# Shaping a minibinder for a DUF1874 domain-containing protein

We start with an 81-residue minibinder lying against its target, a DUF1874 domain-containing protein, strand to strand. Every structure here is computed, as is every verdict on whether a change raises, lowers or preserves binding.

The target: MVYLLNGPILTDFGLYRYKKISILQAKKILKENKFVSAIGHEATAIFLSELLELDIKYNRIAIKMKQGDLAIVFHLLTRLKEGQVLNIKELCSKDYTLGILKRLE

The starting binder: QPPVLPLRDGVEIEFRLTRDGRVVVVGVSYDGEDEDEEFEVPFPQLIVDLDTDTVTEAVIRITRHRGRFTAEAYFFDRRLQ

In silico complex, binder last:
């Protein structure tokens, strides 16, 4: 299964592999595969939809990766204050990374 | 505490998340030409609480010195966006 995650968040013990990827690499993977969004905020989902040129919906769920599962990870590098939620303008001005996470075991 | 070192591109890490909540780096793949360096790679902890959008995040500081790696994890809480 392919997931889209907000942050490199793990819900199960296991062996994982992680690296940064480009926007183009993320777009290719998400366009070529069915995926489940676990992006829990609407502004983030809108931002990622524009960035990746996809229709990404927000979905407040926890996922559990199984062996062989893959995730595209959006990782915002700015720490938020307690209770803070960024709007799209604020989000666009922040540093972030995209990564690929694989559960090997 | 926030990371104090630059984040590094071109690094792939392989790590184990153990039952007792520890992160053990089992491999580092590095395609740079630098001999010695020190950098951080952010990676996750288990999700703690979706009701508050708070997670405990780890950032791994990796030191490469004369072909040897050491790794330290720093933990802090943050909100998801």
């Amino acid at each position: 299964m392919v997931y889209l995650l907000n942050g490199p968040i793990l819900t199960d013990f296991g062996l994982y592999r992680y690296k940064k990827i480009s926007i183009l690499q993320a777009k290719k993977i998400l366009k070529e595969n069915k995926f489940v969004s676990a992006i829990g905020h609407e502004a983030t989902a809108i931002f990622l939809s524009e960035l990746l040129e996809l229709d990404i919906k927000y979905n407040r769920i926890a996922i559990k990766m199984k062996q062989g599962d893959l995730a595209i990870v959006f990782h915002l590098l700015t720490r938020l204050k307690e209770g803070q939620v960024l709007n799209i303008k604020e989000l666009c001005s922040k540093d972030y990374t995209l990564g690929i996470l694989k559960r090997l075991e | 505490q926030p990371p104090v070192l630059p984040l590094r591109d071109g690094v792939e890490i392989e790590f184990r998340l153990t039952r007792d909540g520890r992160v053990v780096v089992v491999g580092v793949s590095y395609d740079g030409e630098d001999e010695d360096e020190e950098f951080e790679v952010p990676f996750p902890q288990l999700i703690v609480d979706l009701d508050t959008d708070t997670v405990t995040e780890a950032v791994i500081r990796i030191t490469r010195h004369r072909g040897r790696f050491t790794a330290e994890a720093y933990f802090f809480d943050r909100r998801l966006q």

The binder's first strand pairs with the target's backbone at Gly14, Tyr16 and Tyr18. Along that seam, binder Phe15 and Leu17 rest on target Leu10, while binder Asp9, Glu12 and Arg16 form salt bridges with target Lys20, Arg17 and Glu105, respectively. The binder's third strand follows the target loop from Pro8 to Phe13.

Each candidate is built on the best design so far, the incumbent, and compared with it. Changes always refer to binder residues.

## 1. Ile13→Val + Gln45→Leu

As a variant of the starting design, Ile13→Val + Gln45→Leu is a stronger predicted binder. Position 13, in the first strand, keeps its backbone hydrogen bond to target Tyr18. In the third strand, Gln45 only grazed target Leu10, whereas leucine settles against target Pro8, and binder Leu46 gains a backbone bond to that proline. A better nonpolar fit along the loop is a plausible reason, though the changes arrive together. Both carry forward in the new incumbent.

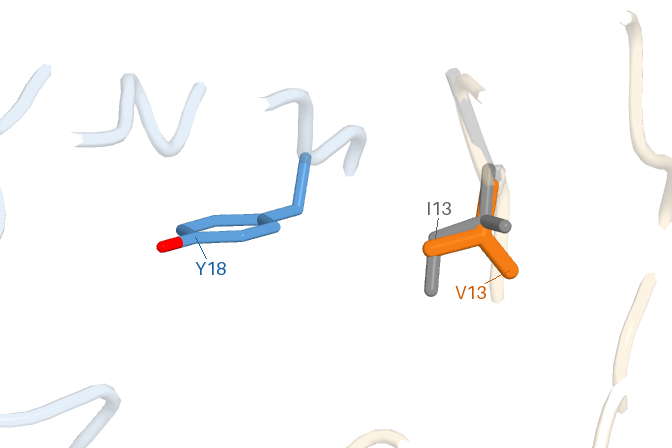
Ile13→Val beside target Tyr18, with the old side chain gray, the new one orange and target residues blue. Each close-up shows one of several predicted models, with close polar atoms joined by dashes; a bond that most other predictions lack is treated as absent in the text.

## 2. Glu14→Ile + Leu46→Ala + Leu50→Val

Introducing Glu14→Ile + Leu46→Ala + Leu50→Val decreases predicted affinity. Isoleucine at 14 cannot keep glutamate's salt bridge to target Arg17, and it also loses target Leu104. Ala46 retains its backbone bonds but no longer covers target Ile9, while Val50 still meets target Thr11. The lost charge pair or the reduced packing could be responsible. We keep the incumbent.

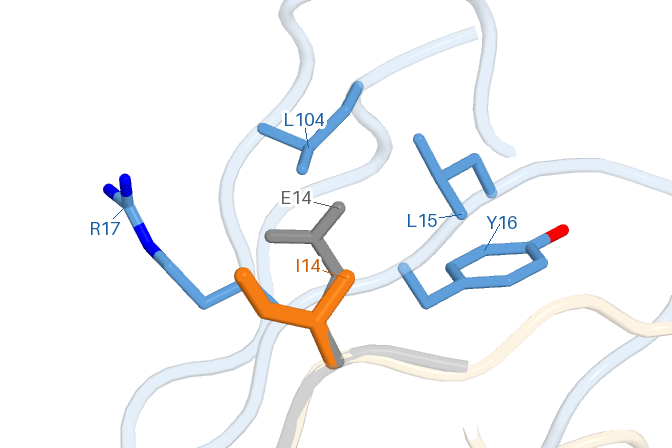
Glu14→Ile with target Leu15, Tyr16, Arg17 and Leu104.

## 3. Leu5→Ala + Val13→Thr

We change the binder by Leu5→Ala + Val13→Thr, and the prediction is essentially no net effect. Loop residue Leu5 only brushed target Leu77, so alanine has little to give up. Threonine, branched like valine and comfortable in strands, maintains the backbone bond to target Tyr18. Binder Glu12 loses its bridge to target Arg17 at no evident cost. The incumbent stays.

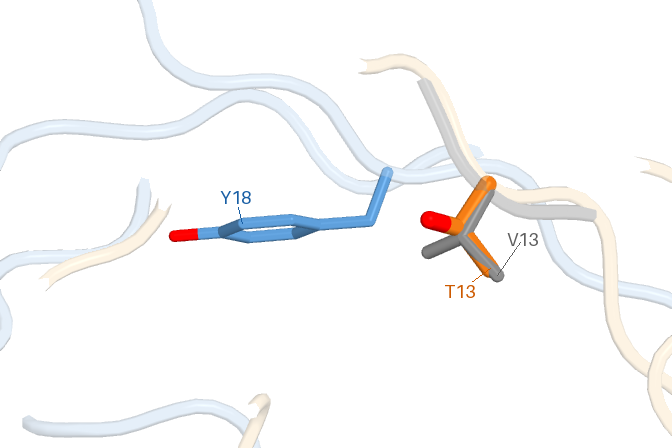
Val13→Thr next to target Tyr18.

## 4. Val13→Leu + Val26→Leu

Val13→Leu + Val26→Leu appears inconsequential for predicted binding. Again position 13 holds target Tyr18 through its backbone. In the second strand, the longer Leu26 rests on target Leu15, which valine hardly reached. Meanwhile, binder Glu12 loses its salt bridge and binder Glu14 leaves target Leu104, so gains and losses may cancel. Neither change is kept.

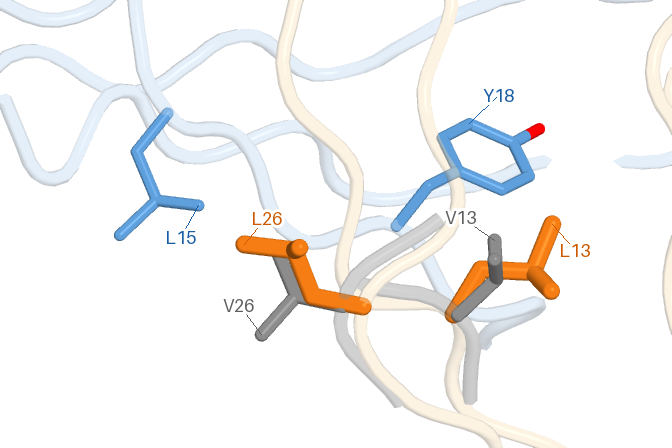
Val13→Leu + Val26→Leu with target Leu15 and Tyr18.

## 5. Arg16→His + Leu45→Glu

Now we try Arg16→His + Leu45→Glu; binding drops sharply, per the model. No reliable bound arrangement emerges, so we can reason only from the old contacts. Arg16 lay on target Leu15 and paired with target Glu105, a job that shorter, mostly neutral histidine is poorly equipped for. Glu45 puts a charge where leucine met the nonpolar ring of target Pro8. This candidate cannot separate those explanations, and we discard it.

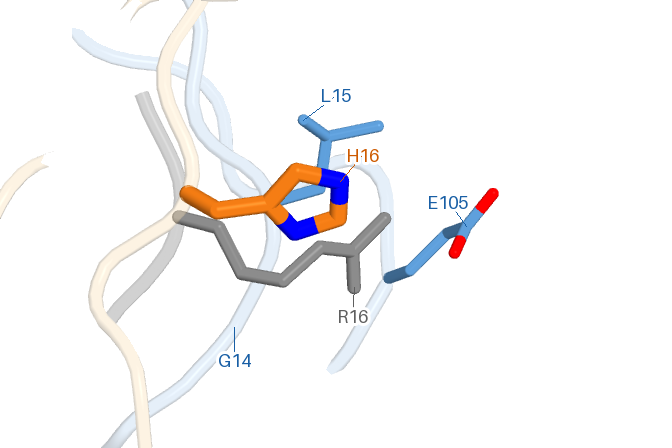
Arg16→His with target Gly14, Leu15 and Glu105.

## 6. Leu5→Phe + Asp9→His

Predicted binding under Leu5→Phe + Asp9→His is preserved. Both positions lie in the binder's opening loop. Phenylalanine, like leucine, only skims target Leu77. Histidine gives up aspartate's salt bridge and scarcely reaches target Lys20, which suggests that this charge pair is dispensable. The incumbent stands.

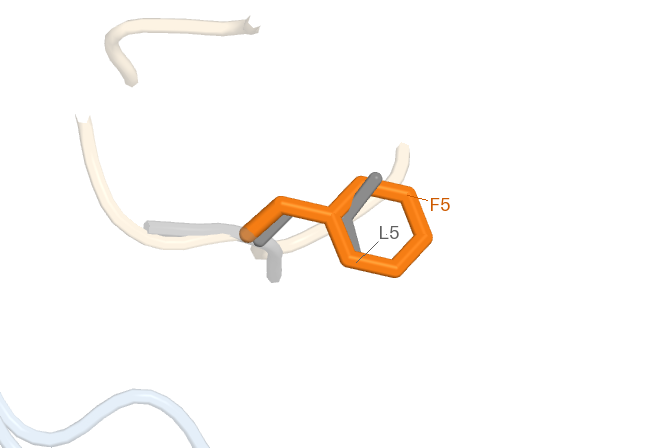
Leu5→Phe, with no target residue close enough to be drawn.

## 7. Val23→Ile + Gly27→Arg + Phe43→Leu

Relative to the incumbent, Val23→Ile + Gly27→Arg + Phe43→Leu is predicted to be a stronger binder. Positions 23 and 27, in the second strand, make no lasting target contact before or after. In the third strand, Leu43 keeps phenylalanine's contact with target Tyr18 but lets go of target Pro8. The contacts do not explain the gain; replacing a flexible glycine might steady the binder's sheet, but that is conjecture. All three changes enter the new incumbent.

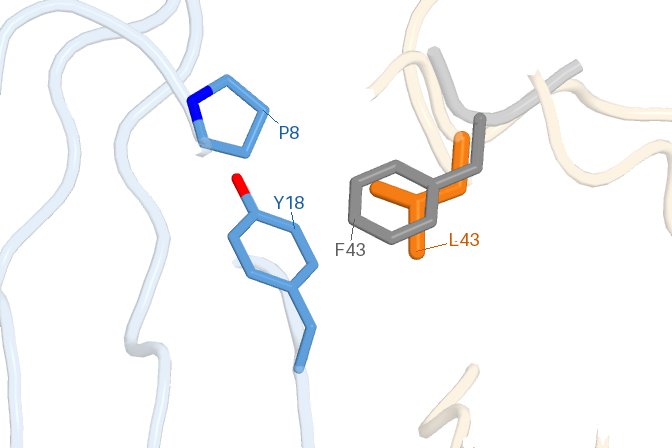
Phe43→Leu with target Pro8 and Tyr18.

## 8. Val4→Pro + Phe15→Lys + Leu43→Phe

Introducing Val4→Pro + Phe15→Lys + Leu43→Phe greatly decreases predicted affinity, and the model cannot place the binder with confidence. Val4 had rested on target Leu77 and Arg79, and proline restricts that loop's backbone. Phe43 restores a residue that earlier designs accommodated near target Tyr18. My main suspect is Lys15, which brings a charge to where phenylalanine lay against target Leu10 and Tyr16, though it is not tested alone. We keep the incumbent.

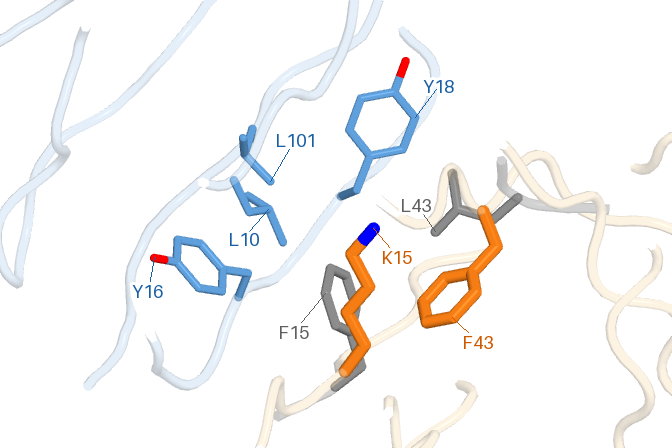
Phe15→Lys + Leu43→Phe with target Leu10, Tyr16, Tyr18 and Leu101.

## 9. Val13→Trp + Leu50→Ser

The binder is changed by Val13→Trp + Leu50→Ser, and what follows is severe predicted impairment. Trp13 still makes the backbone bond to target Tyr18, but small, polar Ser50 abandons target Thr11. Binder Leu45 also leaves target Pro8, and binder Val48 leaves target Ile9. The third strand's hold seems to loosen, whether through the loss of leucine or the bulk of tryptophan. Neither is kept.

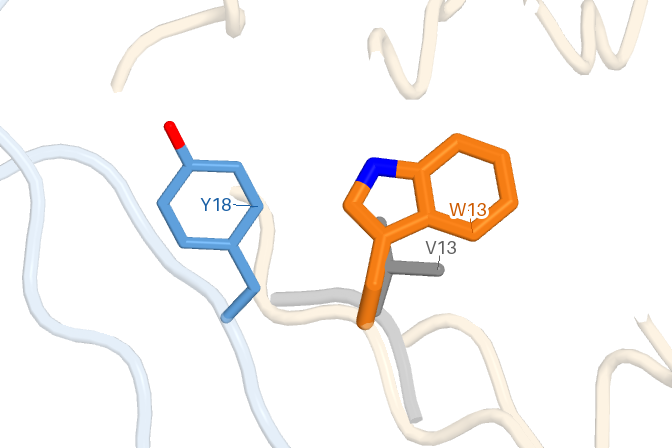
Val13→Trp beside target Tyr18.

## 10. Phe15→Met + Ala58→Val

Phe15→Met + Ala58→Val appears neutral for predicted binding. Methionine keeps the backbone bond and the packing at target Tyr16, although contact with target Leu10 disappears. Position 58, in the fourth strand, stays off the interface. So a flexible nonpolar side chain can apparently stand in for the ring, at least in this pairing. The incumbent remains.

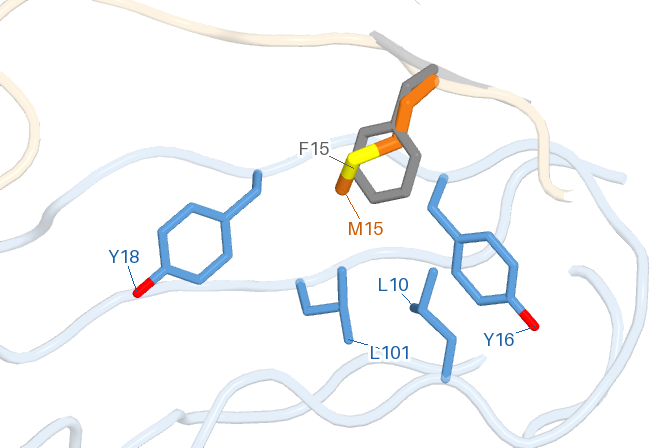
Phe15→Met with target Leu10, Tyr16, Tyr18 and Leu101.

## 11. Asp9→Trp + Leu46→Phe

We try Asp9→Trp + Leu46→Phe; binding holds steady, per the model. Tryptophan trades the salt bridge for packing across target Lys20, Ile21 and Ser22. Phe46 keeps its backbone bonds and its contact with target Ile9, and now covers target Pro8, which binder Leu45 vacates. Large rings seem to fit here without a net reward, so we keep the incumbent.

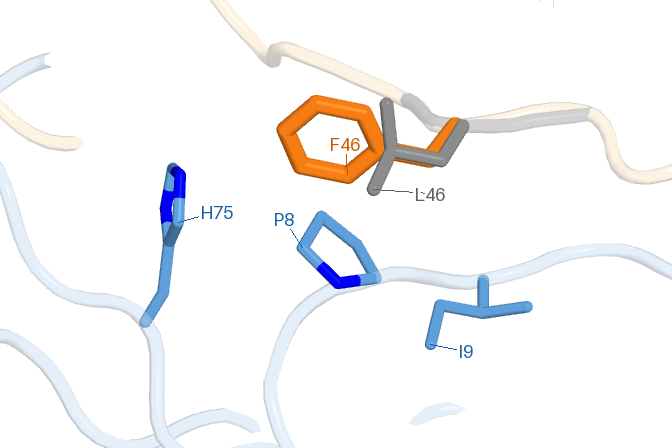
Leu46→Phe with target Pro8, Ile9 and His75.

## 12. Pro6→Leu + Arg19→Ala + Leu43→Ser

Under Pro6→Leu + Arg19→Ala + Leu43→Ser, predicted binding is greatly impaired. In the binder's loops, Leu6 keeps target Leu77 and adds target Thr97, and Ala19 still touches target Phe13. The conspicuous loss is at 43, where serine no longer reaches target Tyr18. Removing nonpolar cover from that ring is a likely cost, although the other changes may contribute. We set this candidate aside.

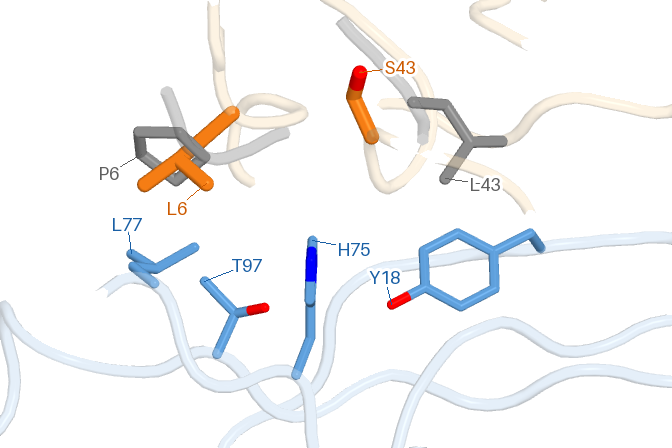
Pro6→Leu + Leu43→Ser with target Tyr18, His75, Leu77 and Thr97.

## 13. Leu7→Val + Phe15→Leu

As a variant of the incumbent, Leu7→Val + Phe15→Leu is a weaker predicted binder. Val7 still meets target Tyr18 from the opening loop. Binder Leu15 retains target Tyr16 and loses target Leu10, but so did methionine, with no penalty, so that loss is an insufficient explanation. Perhaps leucine's branched shape fits less well, or trimming both side chains leaves a gap. The incumbent stays.

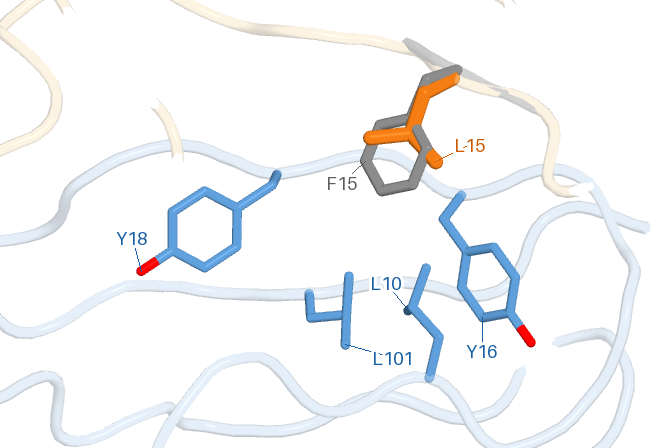
Phe15→Leu with target Leu10, Tyr16, Tyr18 and Leu101.

## 14. Pro6→Ile + Leu50→Tyr

Introducing Pro6→Ile + Leu50→Tyr lowers predicted affinity. Ile6 drops the contact proline had with target Leu77, and binder Glu14 shifts off target Leu15. Tyr50 keeps target Thr11 and extends to target Ala62. That added reach brings no overall benefit, and we cannot say which loop change costs more. Neither carries forward.

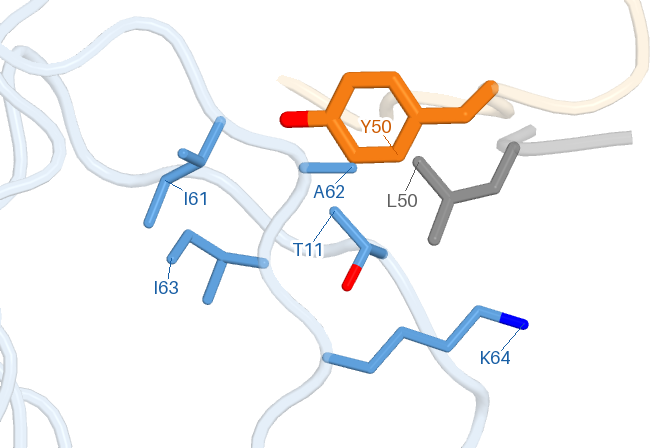
Leu50→Tyr with target Thr11, Ile61, Ala62, Ile63 and Lys64.

## 15. Leu7→Phe + Arg16→His

We change the binder by Leu7→Phe + Arg16→His, with no appreciable net effect predicted. Phe7 takes over leucine's place on target Tyr18. His16 stays on target Leu15 but loses the bridge to target Glu105. Think back to candidate 5: since histidine is tolerated here, Leu45→Glu becomes the likelier cause of that collapse, although the surrounding sequence differs. We keep the incumbent.

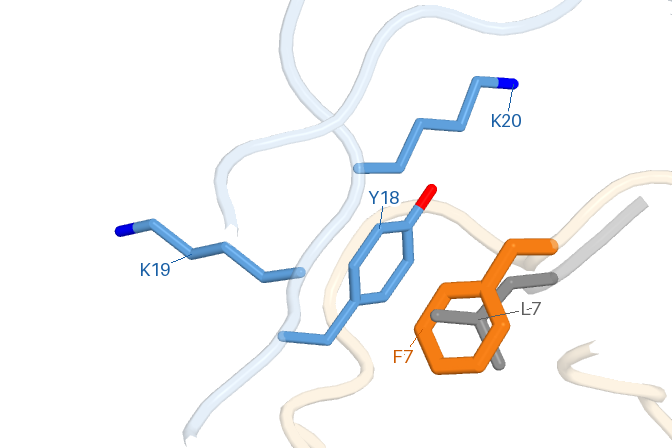
Leu7→Phe with target Tyr18, Lys19 and Lys20.

## 16. Pro6→Thr + Phe75→Tyr

Pro6→Thr + Phe75→Tyr appears beneficial to predicted binding. Thr6 stays against target Leu77, and binder Leu5 replaces binder Val4 on that same residue. Position 75, in the binder's fifth strand, has no persistent target contact with either ring. Threonine may let the opening loop settle better, or tyrosine may help the fold; the contacts do not decide. Both changes go into the new incumbent.

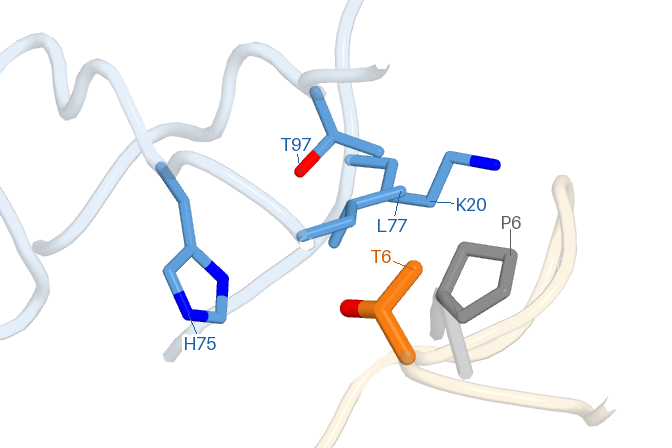
Pro6→Thr with target Lys20, His75, Leu77 and Thr97.

## 17. Val11→Glu + Val13→Gln + Arg19→Val

We try Val11→Glu + Val13→Gln + Arg19→Val; binding falls steeply, per the model, which finds no dependable way to dock the pair. Previously, Val11 lightly touched target Tyr18 and Lys19, Val13 bonded to the backbone of target Tyr18, and Arg19 lay on target Phe13. Swapping strand-favoring valines for long polar residues might unsettle the pairing strand, but the change at 19 could matter too. The incumbent stands.

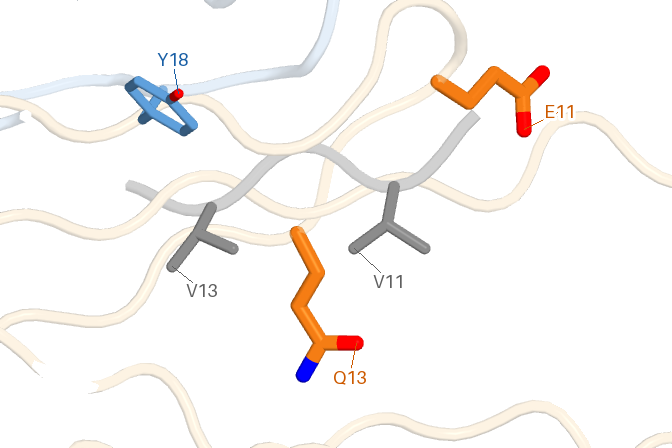
Val11→Glu + Val13→Gln near target Tyr18, with the variant laid onto the earlier design's pose.

## 18. Val11→Gln + Pro44→Trp

Predicted binding under Val11→Gln + Pro44→Trp is strongly impaired. Gln11 gains a backbone bond to target Lys20. Trp44 exchanges proline's packing on target His75 for a backbone hydrogen bond, and leans on target Arg79. Yet binder Leu5 loses target Leu77, binder Leu7 loses its bond to target Lys20, and binder Val48 loses target Ile9. The new contacts seem to come at the expense of the established fit, and neither change is kept.

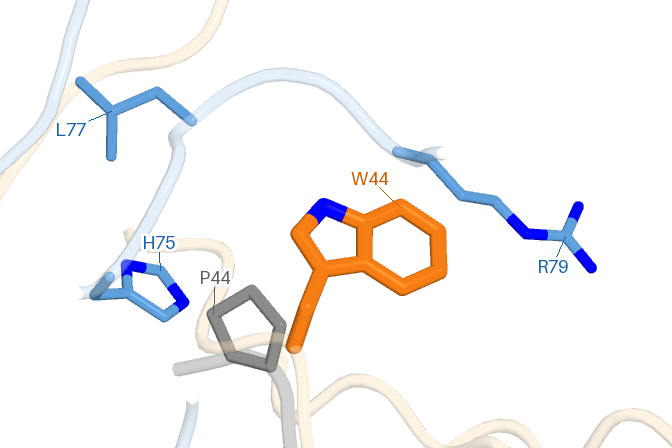
Pro44→Trp with target His75, Leu77 and Arg79.

## What this target wants

The best design overall is candidate 16: QPPVLTLRDGVEVEFRLTRDGRIVVVRVSYDGEDEDEEFEVPLPLLIVDLDTDTVTEAVIRITRHRGRFTAEAYYFDRRLQ

It carries Pro6→Thr + Ile13→Val + Val23→Ile + Gly27→Arg + Phe43→Leu + Gln45→Leu + Phe75→Tyr. Its interface is modelled with confidence, and it is predicted to bind far better than the start.

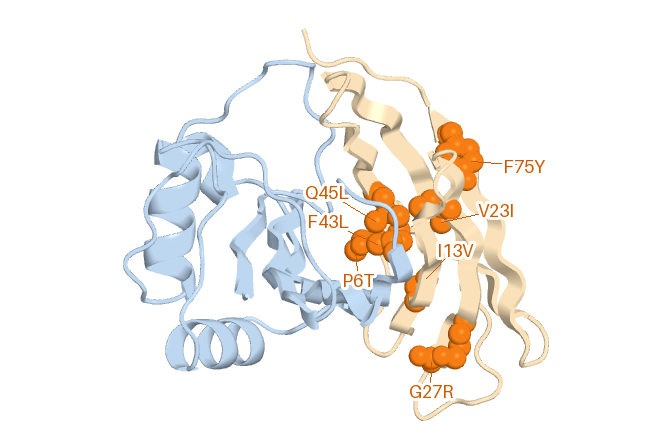
The whole final complex, with the target pale blue, the binder pale orange and side chains that differ from the start as orange spheres.

The predictions favor backbone pairing along two edges: binder positions 13, 15 and 17 with target Tyr18, Tyr16 and Gly14, and binder positions 46 and 48 with target Pro8 and Leu10. Position 13 accepts valine, threonine or leucine.

Around those bonds, they favor nonpolar cover. That means phenylalanine or methionine at binder 15, against target Tyr16, and leucine or phenylalanine at 7 and 43, against target Tyr18. Binder Leu17 covers target Leu10 and Phe13, while binder Pro44, Leu45, Leu46 and Leu50 meet target His75, Pro8, Ile9 and Thr11, respectively. Binder Thr6 sits well by target Leu77.

Charge pairs look more negotiable. The bridges from binder Asp9, Glu12 and Arg16 can each go without a predicted net penalty, though the one from binder Glu14 to target Arg17 may be worth keeping.

Finally, the predictions argue against charge at binder 15 or 45, serine at 43 or 50, long polar residues at 11, and tryptophan at 13 or 44. Each came with other changes, so treat these as inferred cautions, and keep the paired strands and their nonpolar cover intact.